Interviewer: Which surface does this 66-residue minibinder cover? The target is the tRNA (guanine-N(7)-)-methyltransferase of Marinobacter nauticus.

Target sequence: MTDQNETQDTNPVTTRRGVRSFVLRQGRMTEGQKKAFDRNWAKYGLSRDNGMIDPREVFGRDNMLNLEIGFGMGKSLADMAEAAPEQDFIGVEVHLPGVGALLKEVESRGLENVRVYSIDANDVIDLCLPDACLDRVMVFFPDPWHKKKHHKRRLIQPEFVQRIRHKLRVGGILHLATDWENYAEHMLEVMSASEGFANTQEQGGYSPKPDDRPITKFEKRGESLGHGVWDLLFYRTN

Starting binder: MNADLSPEEERRLQRILSVFATSFPSRFTPEKLAELQKQAEQAIKENPDEASLVRALRRIVLRIAR

Modelled complex:
Amino acid sequence: MTDQNETQDTNPVTTRRGVRSFVLRQGRMTEGQKKAFDRNWAKYGLSRDNGMIDPREVFGRDNMLNLEIGFGMGKSLADMAEAAPEQDFIGVEVHLPGVGALLKEVESRGLENVRVYSIDANDVIDLCLPDACLDRVMVFFPDPWHKKKHHKRRLIQPEFVQRIRHKLRVGGILHLATDWENYAEHMLEVMSASEGFANTQEQGGYSPKPDDRPITKFEKRGESLGHGVWDLLFYRTN
Amino acid sequence: MNADLSPEEERRLQRILSVFATSFPSRFTPEKLAELQKQAEQAIKENPDEASLVRALRRIVLRIAR
Repeated sequence: MTDQNETQDTNPVTTRRGVRSFVLRQGRMTEGQKKAFDRNWAKYGLSRDNGMIDPREVFGRDNMLNLEIGFGMGKSLADMAEAAPEQDFIGVEVHLPGVGALLKEVESRGLENVRVYSIDANDVIDLCLPDACLDRVMVFFPDPWHKKKHHKRRLIQPEFVQRIRHKLRVGGILHLATDWENYAEHMLEVMSASEGFANTQEQGGYSPKPDDRPITKFEKRGESLGHGVWDLLFYRTN
Repeated sequence: MNADLSPEEERRLQRILSVFATSFPSRFTPEKLAELQKQAEQAIKENPDEASLVRALRRIVLRIAR
């Protein structure tokens, strides 16, 4: 077993080499996820080939626009979109089972306010979204890369945050959540030093969980050791 | 008369308020929501600059949420 995964520490999304191969990614979906994907991609899917989108045209309205990066299996994104039908949501995920699971959920719930990118989040941010088009960006439970030697792989870094800043409207929110304390400390340090962001908490520090972030199974079961999850909410000032 | 805002200004105001409101637990009684709306309408008239408007609206939301 070679330790080739450690050579991919420049961008957490790019360390998923098989993700860009659509055929290999499809090989991991359940039959139901694959059918949901095939049935629903034309309606809900967004492609890099579409270039820079106009969200008003994509959704047919100009409402609060949310981006979730790394939505995993999509339950949280679907829950938020269902709870806020007046808001619009774009999800980004490279893990095909997660994309398939989300598409199954949005179809079964009849949601109209969700669209999905199944590509590298850096490509979405850099090539697909107009500046100042987003009202909120959510990054929930990104890989903590808990070993010190892997901290360079963490998604939340000053440069990434500045690229997000340019896609948020002034007043727009970057919402981070993690269940790993060391990463929460890193996130707070990065965000507190980030030009053009201010903490929503007047005293600084972490935020109480916002009502619209769905509570996790672990939070419900009380298995966390005193803290469970750290939420950070910062808004774009300029 | 309180509705002197253009349709575009009204959409922008509601969008900013929506964003701030999603960041807080349910803290607003109907009375507080009415007060928030009234003060926010005044803030957009007083703050033509986007950054100053965002600052003003944030202060209003925090004050009313207490």

Designer: It covers a patch of strands and loops. On binder helix 1, R15 forms salt bridges with target D62 and D135, while V19 rests against target M64 and I173. Helix 3 lies across target V170, T200 and Y235. All structures and outcomes here are computed, not measured.

Interviewer: Is the variant with R12F and F20H, both in helix 1, predicted to bind more strongly?

Designer: No, it appears to bind far more weakly. Binder R12 has no stable contact to begin with, and F20 only grazes target G171. The variant cannot be placed reliably, so the contacts offer no explanation.

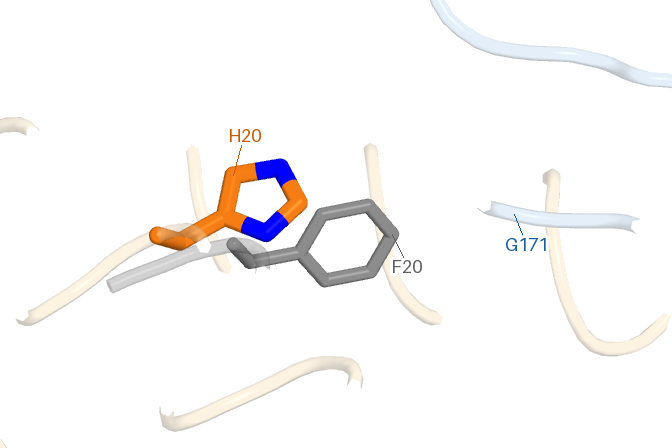
F20H beside target G171, with the old side chain gray, the new one orange and target residues blue. In every panel, a dashed line is a polar contact in that particular model; only those that persist from model to model count as bonds in the text.

Interviewer: Can S23D with R66K out-bind the starting design?

Designer: No, it falls far short in the prediction, with no dependable binding position. Binder S23 sits near target I173, P210 and L233, and the terminal R66 pairs with target E202. Aspartate may dislike those nonpolar neighbours, but either substitution could be responsible.

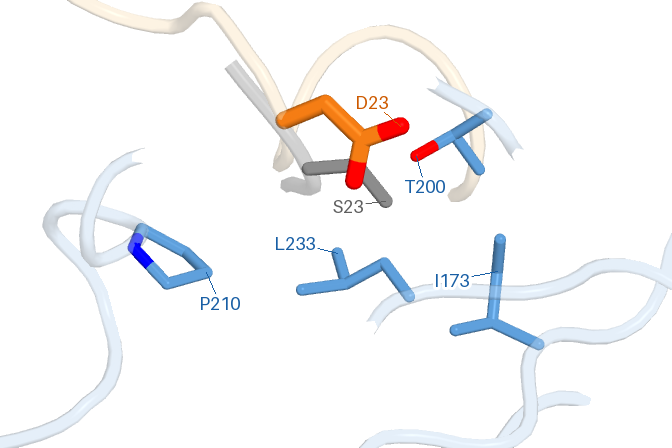
S23D with target I173, P210 and L233.

Interviewer: A colleague expects F24H with R58K to weaken binding. Does it?

Designer: Yes, predicted binding is far weaker, and the placement uncertain. Binder loop residue F24 starts without a lasting contact, whereas R58 in helix 3 touches target Y235 and hydrogen-bonds to the backbone of target T200. I cannot separate their effects.

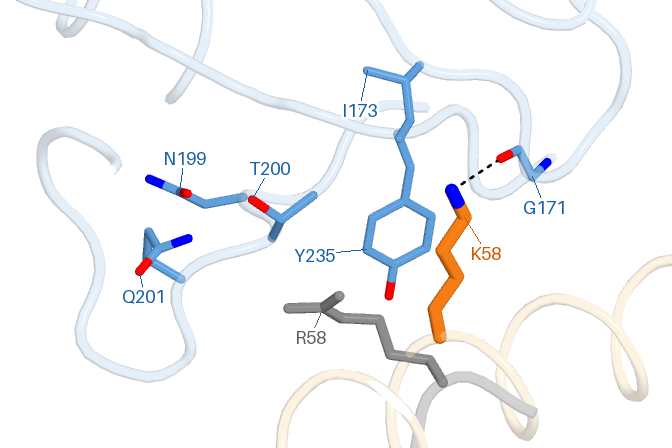
R58K with target T200 and Y235.

Interviewer: Is T22R with R58L predicted to bind more strongly?

Designer: No, it appears weaker. Binder residue 22 leaves target M64 for a salt bridge with E86 and a hydrogen bond to the A83 backbone. Binder L58 keeps target Y235 but loses T200. The whole binder shifts, so an added salt bridge need not mean a net gain.

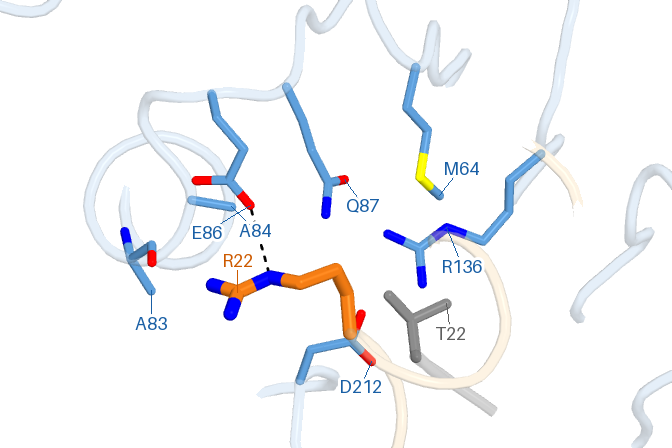
T22R with target M64, A83, E86 and Q87.

Interviewer: Can S26R with A51W beat the starting design?

Designer: No, it is computed to be far worse, with no credible placement. Binder S26, in the loop, skims target D211, and A51, in helix 3, skims target V170 and T237. Bulkier replacements might disturb the fit, though the contacts do not establish that.

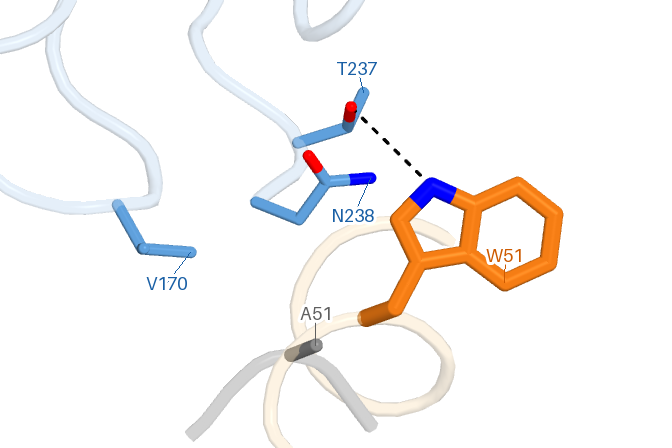
A51W with target V170, T237 and N238.

Interviewer: My colleague thinks R58V with R59K binds more poorly. Is that so?

Designer: No, it is predicted to bind more strongly, and becomes the current lead. Binder V58 gives up the hydrogen bond to target T200 but stays against Y235, while residue 59 has no steady partner before or after. The binder shifts, and its S23 backbone bonds to that of target D211. A compact nonpolar side chain may suit the tyrosine ring and allow this reseating, though neither substitution is tested alone.

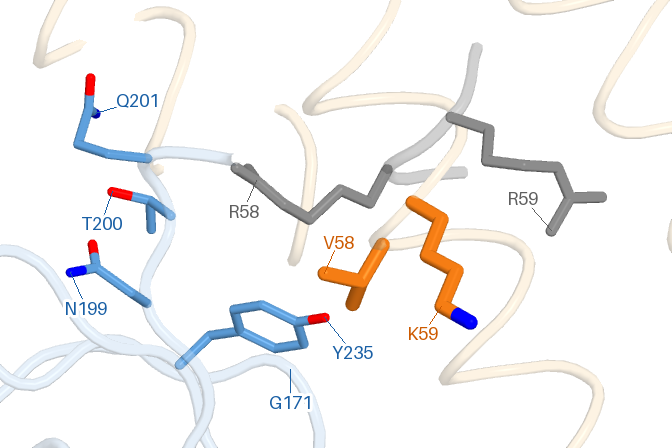
R58V and R59K with target T200 and Y235.

Interviewer: Are R15Y, S18N, F20S and F24R together predicted to strengthen binding?

Designer: No, they appear to weaken it greatly, leaving the placement unresolved. Tyrosine cannot reproduce binder R15's salt bridges. The variant also removes the F20 ring from target I173 and T200, and the F24 ring from target P208 and P210. Binder S18 only brushes target M64, so the lost charge pairing and packing seem likelier causes.

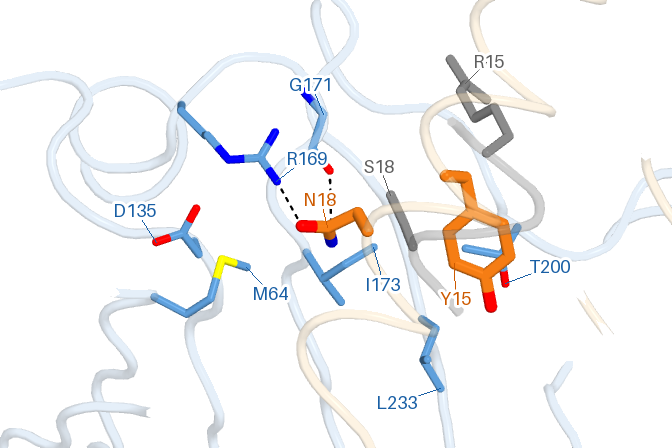
R15Y and S18N with target M64, D135 and R169, the old binder overlaid on the new pose.

Interviewer: Can T22S, P25K and A51S out-bind the current lead?

Designer: Yes, in the prediction they can, and all three carry forward. Binder S22 keeps threonine's hydrogen bond to target Q87 and trades D212 for M64. Binder K25 makes a backbone hydrogen bond to target D211, which proline merely rests against; unlike proline, lysine has a backbone NH to donate. Binder S51 adds a hydrogen bond to the target T237 backbone. These new polar links plausibly help together.

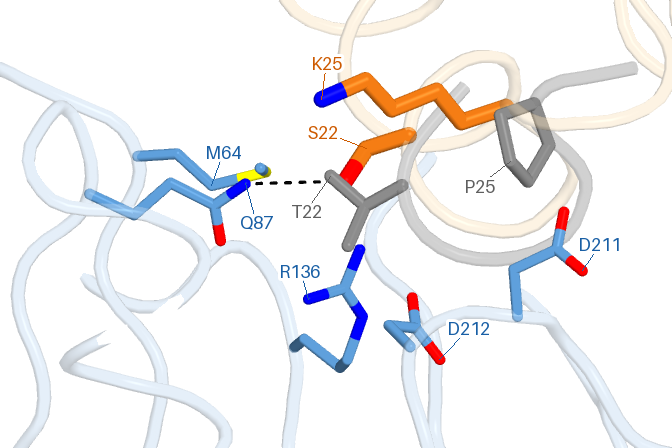
T22S and P25K with target M64, Q87 and D211.

Interviewer: My colleague expects weaker binding from F20Y, S22V, S26R and E50V. Do you agree?

Designer: Yes, modelled binding is far weaker, with no trustworthy arrangement. In the current lead, binder S22 and S26 hydrogen-bond to target Q87 and D211, F20 lies against target I173 and Y235, and E50 meets target V170. Both variants containing S26R fare badly, which casts suspicion on it without isolating it.

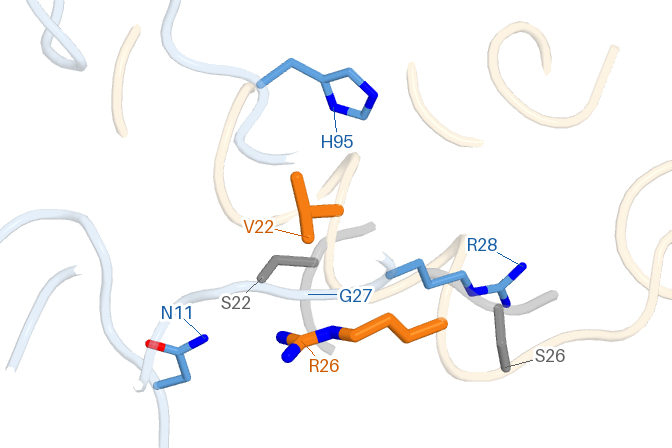
S26R and S22V with target N11, G27, R28 and H95, the old binder overlaid on the new pose.

Interviewer: Is the V19T, R27K and R55K variant predicted to bind more strongly?

Designer: No, it appears comparable, so the current lead stays. Binder T19, shaped much like valine, keeps target M64 and I173 but loses D135 and a backbone hydrogen bond to R136. Binder K27 remains peripheral, and K55 lies along target Y235 and T237 as arginine does. The preserved packing may explain the tie.

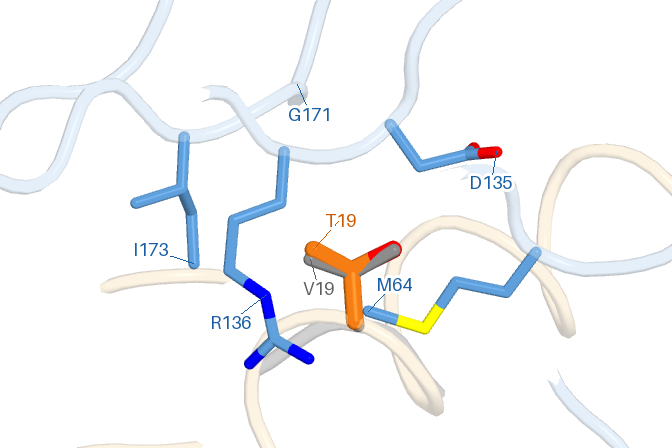
V19T with target M64, D135, R136 and I173.

Interviewer: Can I16L, S51R, V54A and V58L overtake the current lead?

Designer: No, the prediction is a tie, and they are dropped. Binder L16 settles against target G171, but R51 loses the hydrogen bond to target T237, and A54 no longer reaches target V170. Binder L58 covers target T200 and Y235 just as valine does. Gains and losses may cancel.

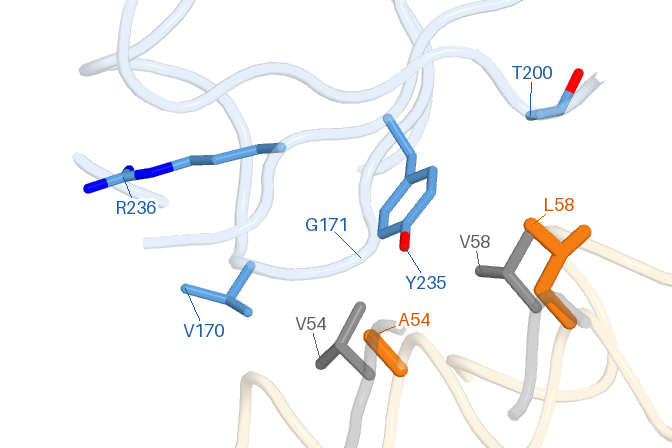
V54A and V58L with target V170, T200 and Y235.

Interviewer: Does V19T with S23L bind more poorly, as my colleague suspects?

Designer: No, it is predicted to bind slightly more strongly, and both are kept. Binder residue 23 exchanges hydrogen bonds to target R136 and D212 for packing against R136, I173, P210 and L233, retaining its backbone link to D211. Binder T19 again holds target M64 and I173. Since V19T features in an earlier tie, leucine filling this largely nonpolar patch is the likelier contributor.

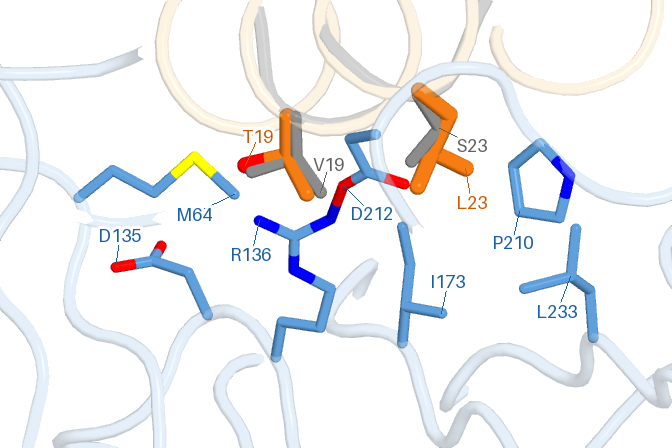
S23L and V19T with target M64, R136, I173, P210 and L233.

Interviewer: Is stronger binding predicted for L23I, F24Y, R55K and V58M?

Designer: No, it looks comparable, and the current lead stands. Binder I23 keeps target I173 and P210 but loses R136, L233 and the D211 link. Binder Y24 makes only glancing contacts where phenylalanine rests on target P210. Binder K55 keeps arginine's partners, and M58 adds target T200 to Y235, perhaps offsetting some losses.

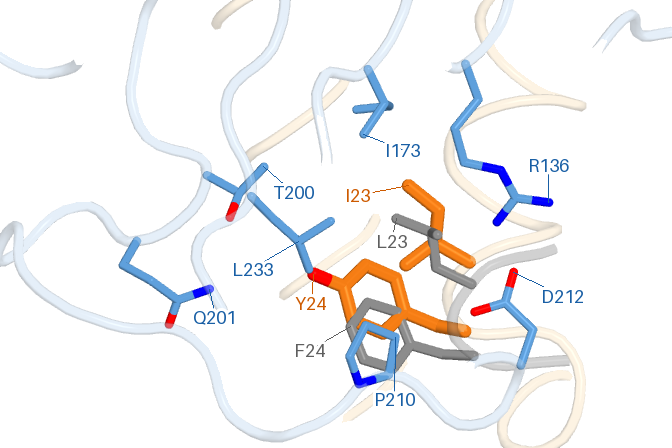
L23I and F24Y with target R136, I173, P210 and L233.

Interviewer: Can F20H, N47Y, L62K and R66K out-bind the current lead?

Designer: Yes, they are predicted to, and all four are kept. Binder H20 preserves the ring packing against target I173 and Y235 and adds a hydrogen bond to the G171 backbone. Binder K62 loosens leucine's contact with target T200, residues 47 and 66 stay unengaged, and F24 regains target L233. Histidine is the plausible contributor, but it is not isolated, and it fares far worse alongside R12F in the starting design.

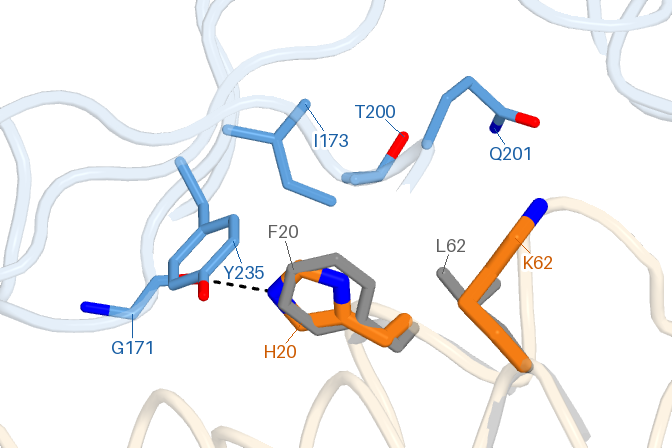
F20H and L62K with target G171, I173, T200 and Y235.

Interviewer: Which design comes out best overall?

Designer: That one, with a confidently modelled interface and far stronger predicted binding than the start. It carries V19T, F20H, T22S, S23L, P25K, N47Y, A51S, R58V, R59K, L62K and R66K.

Final binder: MNADLSPEEERRLQRILSTHASLFKSRFTPEKLAELQKQAEQAIKEYPDESSLVRALVKIVKRIAK

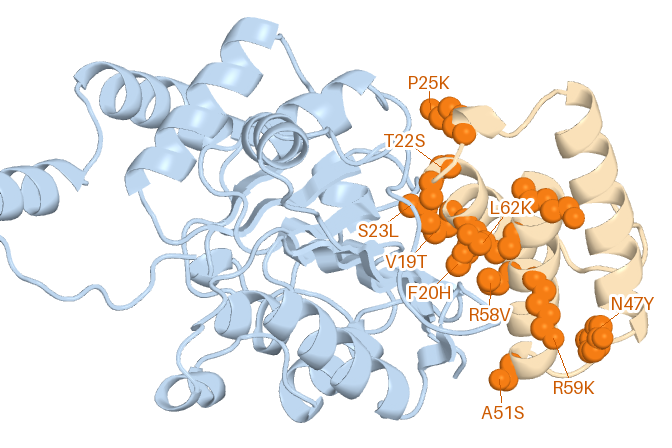
The final complex, with the target pale blue, the binder pale orange and side chains that differ from the start as orange spheres.

Interviewer: What does this target want from a binder?

Designer: On helix 1, the predictions favor arginine at 15 for target D62 and D135, valine or threonine at 19 for M64 and I173, and a ring at 20, with histidine also reaching the G171 backbone. Leucine at 23 seems slightly preferred beside target P210 and L233. In the binder loop, they favor F24 against that same pair, with K25 and S26 hydrogen-bonding to target D211. On helix 3, they favor nonpolar side chains at 54 and 58 over target Y235, with S51 bonding to target T237 and K59 pairing with target E202.

They discourage aspartate at binder position 23, arginine at 22 or 26, tryptophan at 51, and stripping away R15 along with the rings at 20 and 24. Every variant combines substitutions, so each of these preferences remains an inference.